# Mutating a minibinder against an IS200/IS605 family transposase

The target was an IS200/IS605 family transposase from Chloroflexota.

Target sequence: MPYWQLFYHVVWATKNRTPLLTPEVEPIIYGFLRSKAIKMEATVFALNGTVDHVHMVVAIPPKIAVAKFIGQVKAVASTRFNKSGLSPTPFFWQEEYAVFSFDRKRLPNYIAYVERQKEHHTQGTTIPVLERTNGGIIRAVCEPATVYAVEEERWRQELLLLSELT

Starting binder sequence: QKEKEEKKFQKTFKKLHKKIKKILKKEFPDVSDIELYLIVANVLFDAEDFKNENESEVGIEDIPISDKVKEAKKIIKKKKQ

Structure prediction before any mutation:
């Protein structure tokens, strides 16, 4: 039997960060996300967010491309919610997402951070690199190399804070 | 046609929700309205998936294929002007 440990933190927002994930909508959208993830044989360790974005801590089988997994769970959840007719307001995600892999040692830290999402956003204790939902704009070629090096180092430093917040 | 299919699905959902609520509340009186909704929705979507095994999970705005279809339509429209 193959043995694998492939853990990811995935984050994405509603289209235009519209506050669509109300207390009435959130559990239904989360239910559709979880149901699809289970059908794709993934293990969801944590799923939480705010009115305008979602974090998922998940193990994804190596036979499934990460982009395919994320695209499918997002697309199925929004389509099923909209088809159900529960709300007159259509539910749309942003097209983008952000994903980080991490080793098993960090799993409790990522779970705790995601489970406390609403608290982190209220108290200003978010970790910026885990809150970015896209890759941002590509910097112009005129930018000095040191700016890019600082950016890379900063995200590593921000992730080190994860063990302090949990 | 898409709108007619959605309204038919919603009518079926409402009918099934009413029947399942009656049975489930009798056996599990503490089931929440959200849990009941998800149970009914999952039953209908699972039945739909079983019937249409290769199609129920695709053709959604977040899938790259749909973006390419939108881009192709834009090109065709420009050519006709």
């Amino acid at each position: 039997m193959p043995y694998w440990q492939l853990f990811y933190h995935v984050v994405w927002a509603t289209k235009n960060r519209t506050p669509l994930l109300t207390p009435e909508v959130e559990p239904i959208i989360y239910g559709f996300l979880r149901s699809k993830a289970i059908k794709m044989e993934a293990t969801v360790f944590a799923l939480n967010g705010t009115v305008d974005h979602v974090h998922m801590v998940v193990a994804i089988p190596p036979k499934i491309a990460v982009a395919k997994f994320i695209g499918q769970v997002k697309a199925v959840a929004s389509t099923r919610f909209n088809k159900s007719g529960l709300s007159p307001t259509p539910f749309f995600w942003q097209e983008e997402y952000a994903v980080f892999s991490f080793d098993r040692k960090r799993l409790p830290n990522y779970i705790a951070y995601v489970e406390r999402q609403k608290e982190h956003h209220t108290q200003g204790t978010t970790i910026p690199v885990l809150e970015r939902t896209n890759g941002g704009i590509i910097r112009a070629v005129c930018e000095p190399a040191t700016v890019y090096a600082v950016e890379e180092e900063r995200w590593r430093q921000e992730l080190l804070l994860l063990s302090e917040l949990t | 046609q898409k709108e007619k299919e959605e309204k038919k699905f919603q009518k079926t959902f409402k009918k099934l929700h009413k029947k399942i609520k009656k049975i489930l509340k009798k056996e599990f009186p503490d089931v929440s309205d959200i849990e009941l909704y998800l149970i009914v929705a999952n039953v209908l979507f699972d039945a739909e998936d079983f019937k249409n095994e290769n199609e129920s999970e695709v053709g959604i705005e977040d899938i790259p294929i749909s973006d390419k279809v939108k881009e192709a339509k834009k090109i065709i429209k420009k050519k006709k002007q």

All structures and effects on binding described here were computed predictions, and none was measured.

## 1. Positions 46 and 49

The first candidate changed two aspartates in the binder's second helix: D to Q at position 46 and D to W at position 49. The starting design had no reliable placement on the target, so neither had known partners.

Predicted binding was reduced, and the placement remained uncertain. Losing negative charge or adding a bulky ring may have hurt, but no contacts were available to support either idea. The starting design was kept.

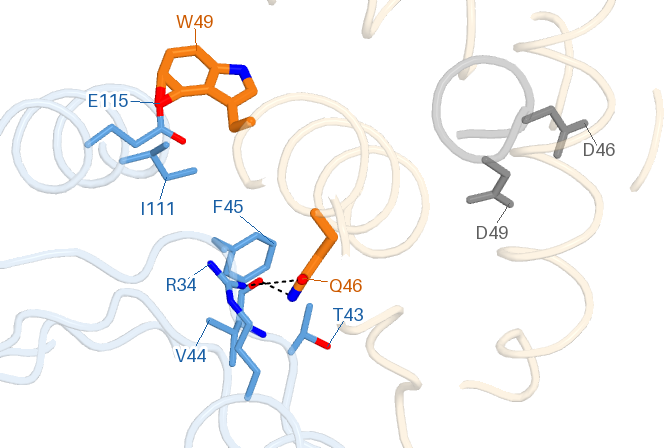
D to Q at position 46 and D to W at position 49, with the old binder laid onto the new pose, old side chains gray, new ones orange, and target residues including R34, F45 and E115 blue. Throughout, dashed lines are the polar contacts of just the one model drawn; only those that persist from model to model count as bonds in the text.

## 2. Positions 10 and 45

This candidate combined Q to N at position 10, in the binder's first helix, with F to Q at position 45, in the second. Contacts could not be assigned to either original residue.

The pair underperformed the starting design in silico and was dropped. No trustworthy pose emerged, although asparagine's poor fit in helices and the loss of an aromatic surface were both plausible costs.

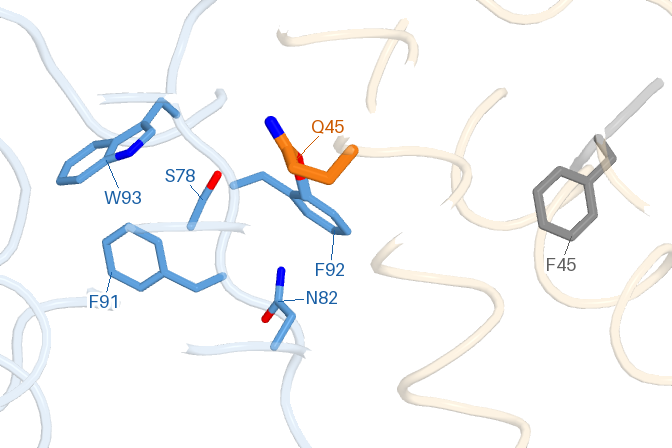
F to Q at position 45, with the old binder laid onto the new pose and target residues S78, N82, F91, F92 and W93.

## 3. Positions 57 and 75

E to D at position 57 shortened an acidic side chain in a binder loop, while I to A at position 75 trimmed a hydrophobic one in the third helix. What either had touched was unknown.

Predicted binding was essentially unchanged, so the starting design stayed. The binder still lacked a well-defined site, leaving no contacts to interpret.

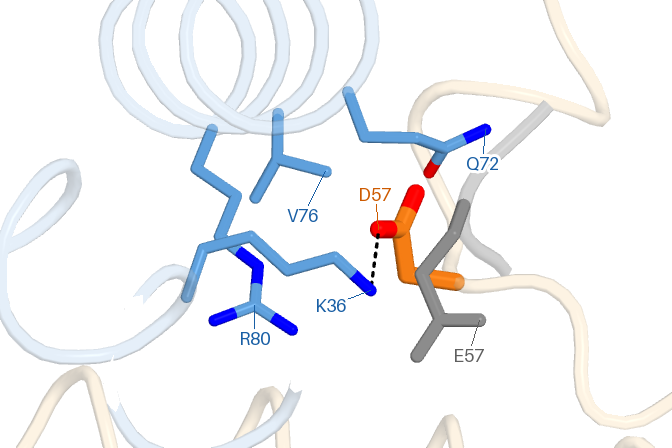
E to D at position 57, shown with target residues K36, Q72, V76 and R80.

## 4. Positions 38 and 63

The mutations were L to W at position 38, in the binder's second helix, and I to V at position 63, in a loop. Neither old side chain had an established partner.

The modelled interface deteriorated, and both mutations were discarded. Tryptophan may have been too large, but the pose was too uncertain to show this.

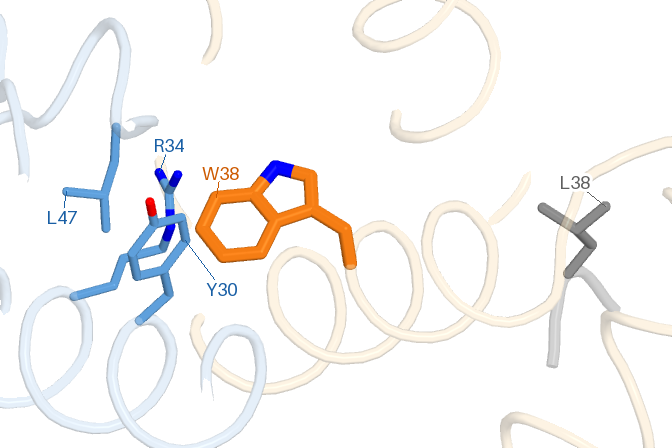
L to W at position 38, with the old binder overlaid on the new pose and target residues Y30, R34 and L47.

## 5. Positions 37 and 42

In the binder's second helix, Y to R at position 37 replaced an aromatic ring with a positive charge, and N to Q at position 42 lengthened a neutral amide. Their earlier contacts were undetermined.

The candidate performed about as well as the starting design in silico and was not adopted. It too had no dependable placement, so the tie revealed little about either position.

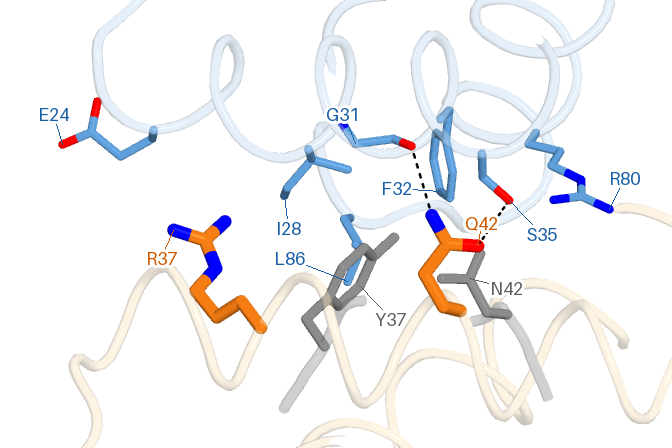
Y to R at position 37 and N to Q at position 42, with target residues including I28, F32, S35 and R80.

## 6. Positions 10 and 46

Q to N at position 10 returned in the binder's first helix, now alongside D to M at position 46 in the second. Neither original residue could be located against the target.

Predicted binding fell, leaving the starting design in place. No reliable contacts explained the drop. Like the first candidate, this one removed the charge at position 46, but each also carried another mutation.

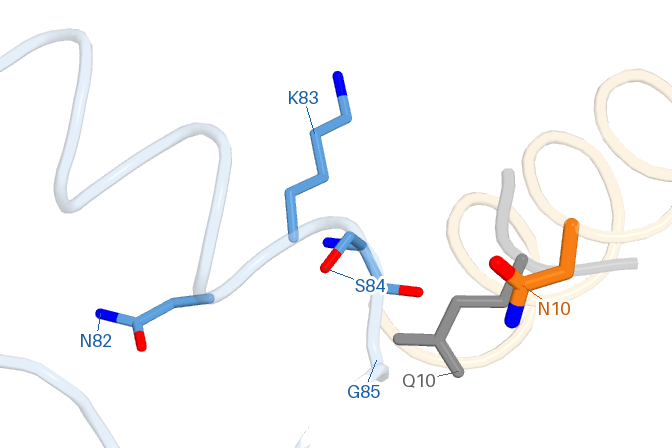
Q to N at position 10, shown with target residues N82, K83, S84 and G85.

## 7. Positions 6 and 46

This candidate paired E to D at position 6, in the binder's first helix, with D to L at position 46, in the second. The original acids had no defined partners.

The modelled interface held about level, and neither mutation was kept. The pose stayed unresolved. Removing the charge at position 46 evidently did not always bring a net penalty in this poorly placed binder.

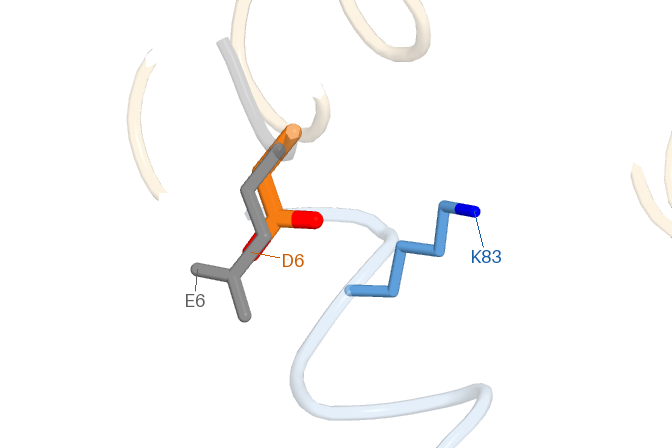
E to D at position 6, shown with target residue K83.

## 8. Positions 6 and 10

E to W at position 6 and Q to H at position 10 put rings on neighbouring turns of the binder's first helix, where the earlier contacts were unknown.

In silico, the candidate underperformed the starting design and was set aside. Both new residues generally favor helices less than those they replaced, a possible cause that the uncertain pose could not confirm.

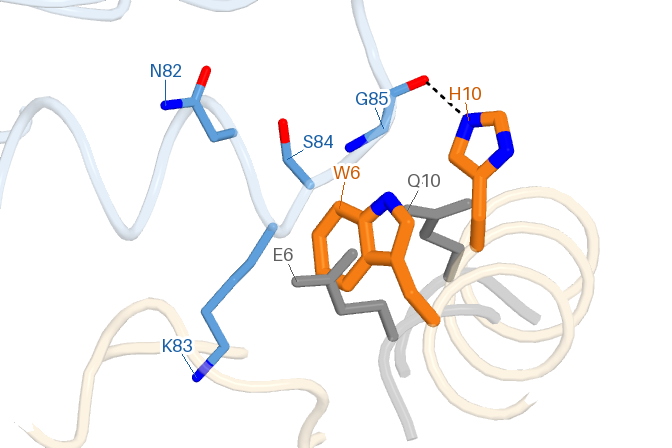
E to W at position 6 and Q to H at position 10, with target residues N82, K83, S84 and G85.

## 9. Positions 57 and 62

Two binder loop residues without assignable contacts were mutated. E to L at position 57 removed a charge, and D to E at position 62 extended one farther from the backbone.

There was no appreciable change in predicted binding, and the starting design remained the best design so far. These loop changes did not settle the binder onto a site.

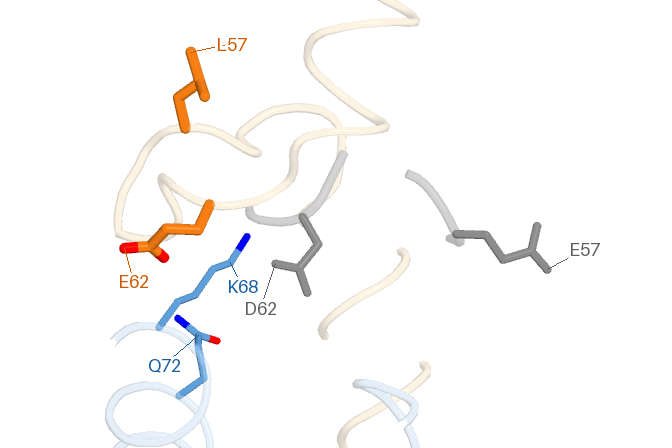
E to L at position 57 and D to E at position 62, with the old binder laid onto the new pose and target residues K68 and Q72.

## 10. Positions 1 and 57

Q to N at position 1, at the binder's tip, accompanied E to D at position 57, in a loop. Both shortened side chains whose partners were unknown.

The candidate roughly matched the starting design in silico and was not retained. Its placement was again doubtful. Every candidate that altered position 57 had tied, suggesting little sensitivity there.

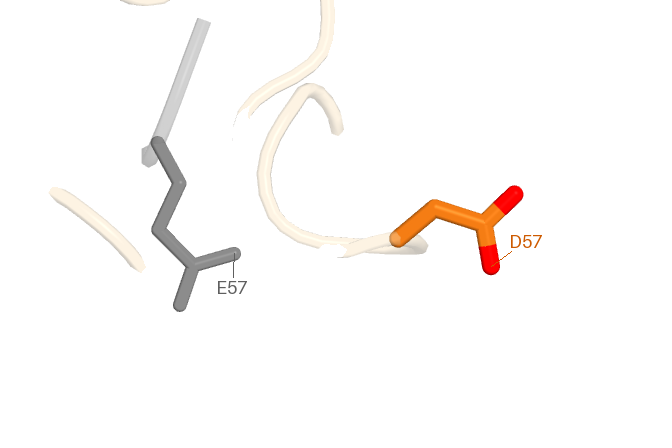
E to D at position 57, with the old binder overlaid on the new pose and no target residue near enough to draw.

## 11. Positions 34 and 42

Both mutations lay in the binder's second helix: I to V at position 34 and N to D at position 42. Neither old residue had contacts that could be trusted.

Predicted binding was greatly improved, and this became the best design so far. The binder now took a well-defined pose. Its D42 formed a hydrogen bond with target S35 and salt bridges with target K39 and R80, while its V34 only grazed target P27 and I28.

Aspartate is about the size of asparagine but negatively charged, so it plausibly anchored the helix against this basic patch. The earlier tie involving neutral glutamine at position 42 fitted that reading, although neither mutation here was tested alone.

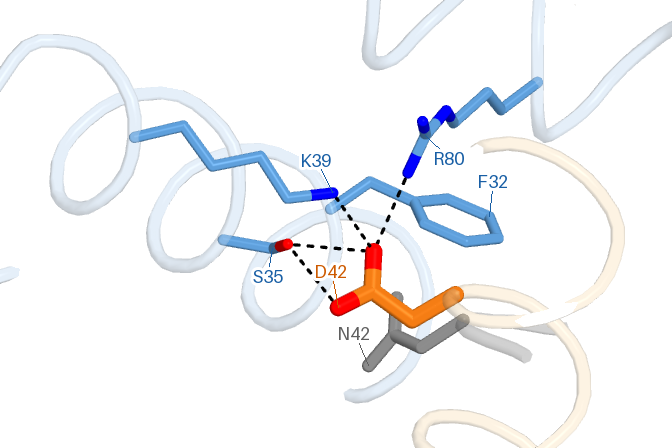
N to D at position 42, shown with target residues F32, S35, K39 and R80.

## 12. Positions 34 and 41

Building on candidate 11, V to L at position 34 and A to V at position 41 enlarged two side chains in the second helix. Binder V34 had lightly brushed target P27 and I28, and binder A41 had rested against target F32.

The modelled interface deteriorated sharply, so the pair was rejected. The defined pose was lost. A branched valine may not have fitted where alanine met target F32, or leucine may have crowded the edge of the site.

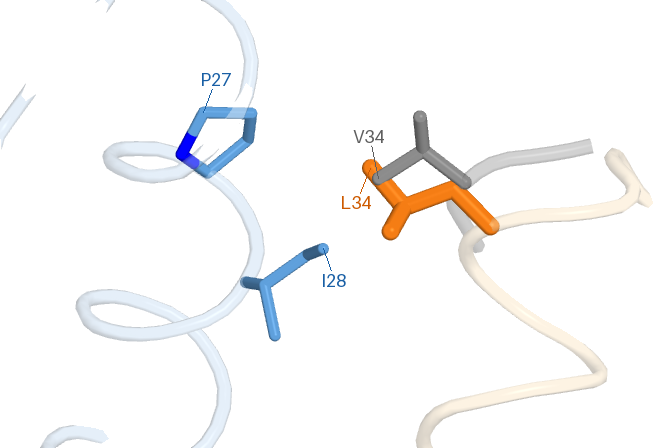
V to L at position 34, shown with target residues P27 and I28.

## 13. Positions 10 and 72

This candidate carried Q to E at position 10 and A to F at position 72. Binder Q10, in the first helix, had hydrogen-bonded to the backbone of target N82 and lain against target K83. Binder A72, in the third helix, had made no lasting target contact.

It underperformed candidate 11 by a wide margin in silico and was dropped. The binder could no longer be placed reliably. Glutamate lacks glutamine's ability to donate a hydrogen bond, which may have broken the backbone link. Alternatively, phenylalanine may have disturbed the binder's own packing.

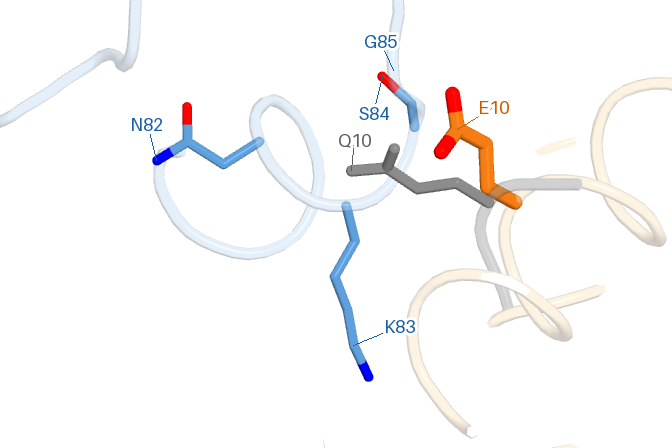
Q to E at position 10, shown with target residues N82, K83, S84 and G85.

## 14. Positions 6 and 58

E to M at position 6, in the binder's first helix, came with V to I at position 58, in a loop. Neither old residue had consistently touched the target.

Predicted binding was greatly reduced, and candidate 11 remained the best design so far. Binder M6 leaned on target K83, while binder I58 found no steady partner. Elsewhere, binder Q10 gained contact with target G85 and binder E48 formed a salt bridge with target K83, but binder F45 lost contact with target S84.

That loss may have reflected a less favorable seating, though the contacts did not clearly explain so large a decline.

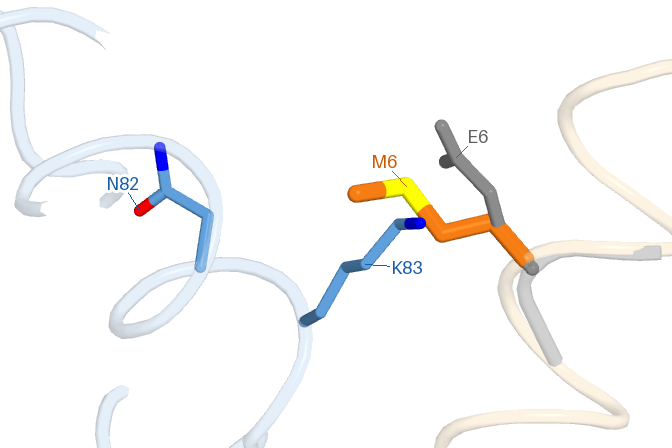
E to M at position 6, shown with target residues N82 and K83.

## 15. Positions 38 and 41

L to Y at position 38 and A to S at position 41 added hydroxyl groups to the binder's second helix. Binder L38 had nestled against target I28, G31 and F32, and binder A41 against the same F32.

The candidate fell far behind the best design so far in silico and was discarded. No credible pose remained. This nonpolar target patch probably accommodated polar groups or a larger ring poorly, but the two mutations could not be separated.

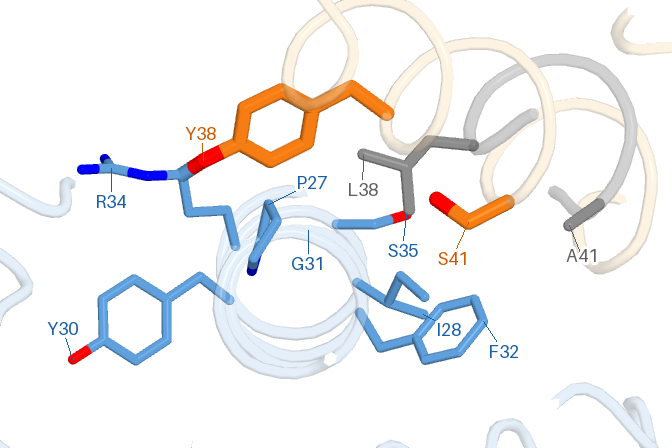
L to Y at position 38 and A to S at position 41, with target residues including I28, G31, F32 and S35.

## 16. Positions 6 and 68

E to M at position 6 was tried again on candidate 11, this time with K to F at position 68 in the third helix. Neither binder E6 nor K68 had held a stable contact with the target.

The modelled interface improved greatly, and both mutations were carried forward. Binder M6 again lay against target K83, and binder Q10 again reached target G85, but now binder F45 kept its contact with target S84. Binder F68 did not steadily engage the target.

Methionine's flexible, nonpolar chain may have suited the hydrocarbon stem of the target lysine, while phenylalanine may have stabilized the binder's fold. Since M6 also appeared in candidate 14, its contact alone could not explain the gain. The accompanying mutation apparently mattered.

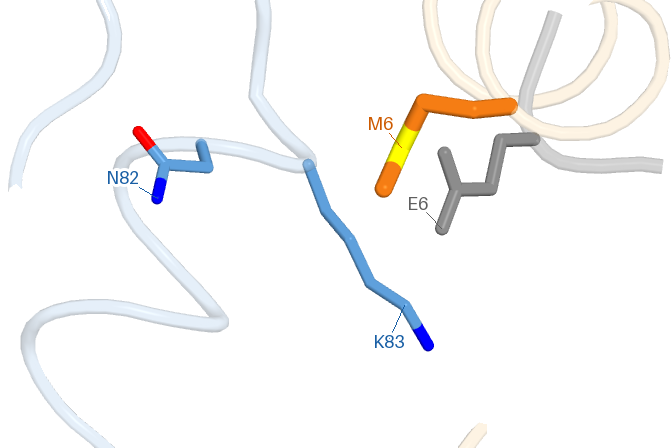
E to M at position 6, drawn with target residues N82 and K83.

## 17. Positions 30 and 80

D to Q at position 30, in a binder loop, and K to L at position 80, in the third helix, each removed a charge. Neither residue had maintained contact with the target.

Predicted binding was about the same as for candidate 16, which was kept. The new side chains also made no persistent target contacts, probably because both lay outside the interface.

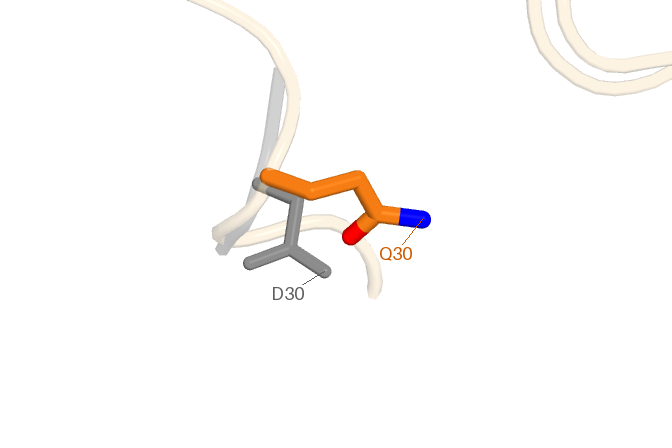
D to Q at position 30, with no target residue close enough to be drawn.

## The best design and what the target favored

Candidate 16 was the best overall and far outperformed the starting design in silico. It carried E to M at position 6, I to V at position 34, N to D at position 42 and K to F at position 68.

Final binder sequence: QKEKEMKKFQKTFKKLHKKIKKILKKEFPDVSDVELYLIVADVLFDAEDFKNENESEVGIEDIPISDFVKEAKKIIKKKKQ

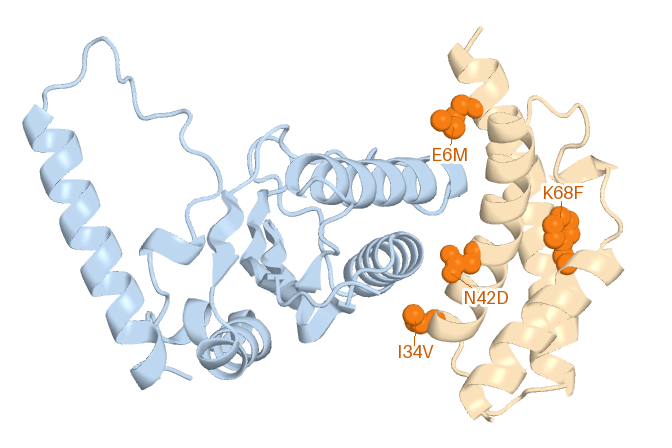
The whole final complex, with the target pale blue, the binder pale orange and side chains that differ from the start as orange spheres.

The predictions favored acidic side chains along the binder's second helix, facing the target's basic patch. In the final model, binder D42, D46 and D49 formed salt bridges with target R80. Binder D46 also paired with target K39, and binder D42 hydrogen-bonded to target S35.

Beside these acids, the favored design had a closely fitted hydrophobic face. Binder Y37 met target I28 and L86, binder L38 covered target I28, G31 and F32, and the small binder A41 sat against target F32. The aromatic binder F45 spanned target F32, R80, K83 and S84.

The first helix held the end of a target helix and the following loop. Nonpolar binder M6 and F9 rested on target K83, and binder F13 on target S84. Binder Q10 and K14, both able to donate hydrogen bonds, engaged the backbone of target N82 and G85, respectively.

The predictions argued against larger or more polar residues at binder positions 38 and 41, and against replacing glutamine at position 10, although all this evidence came from paired mutations. They also favored caution at binder positions 34, 58 and 72, where enlarging a side chain accompanied large predicted losses despite little or no direct contact with the target.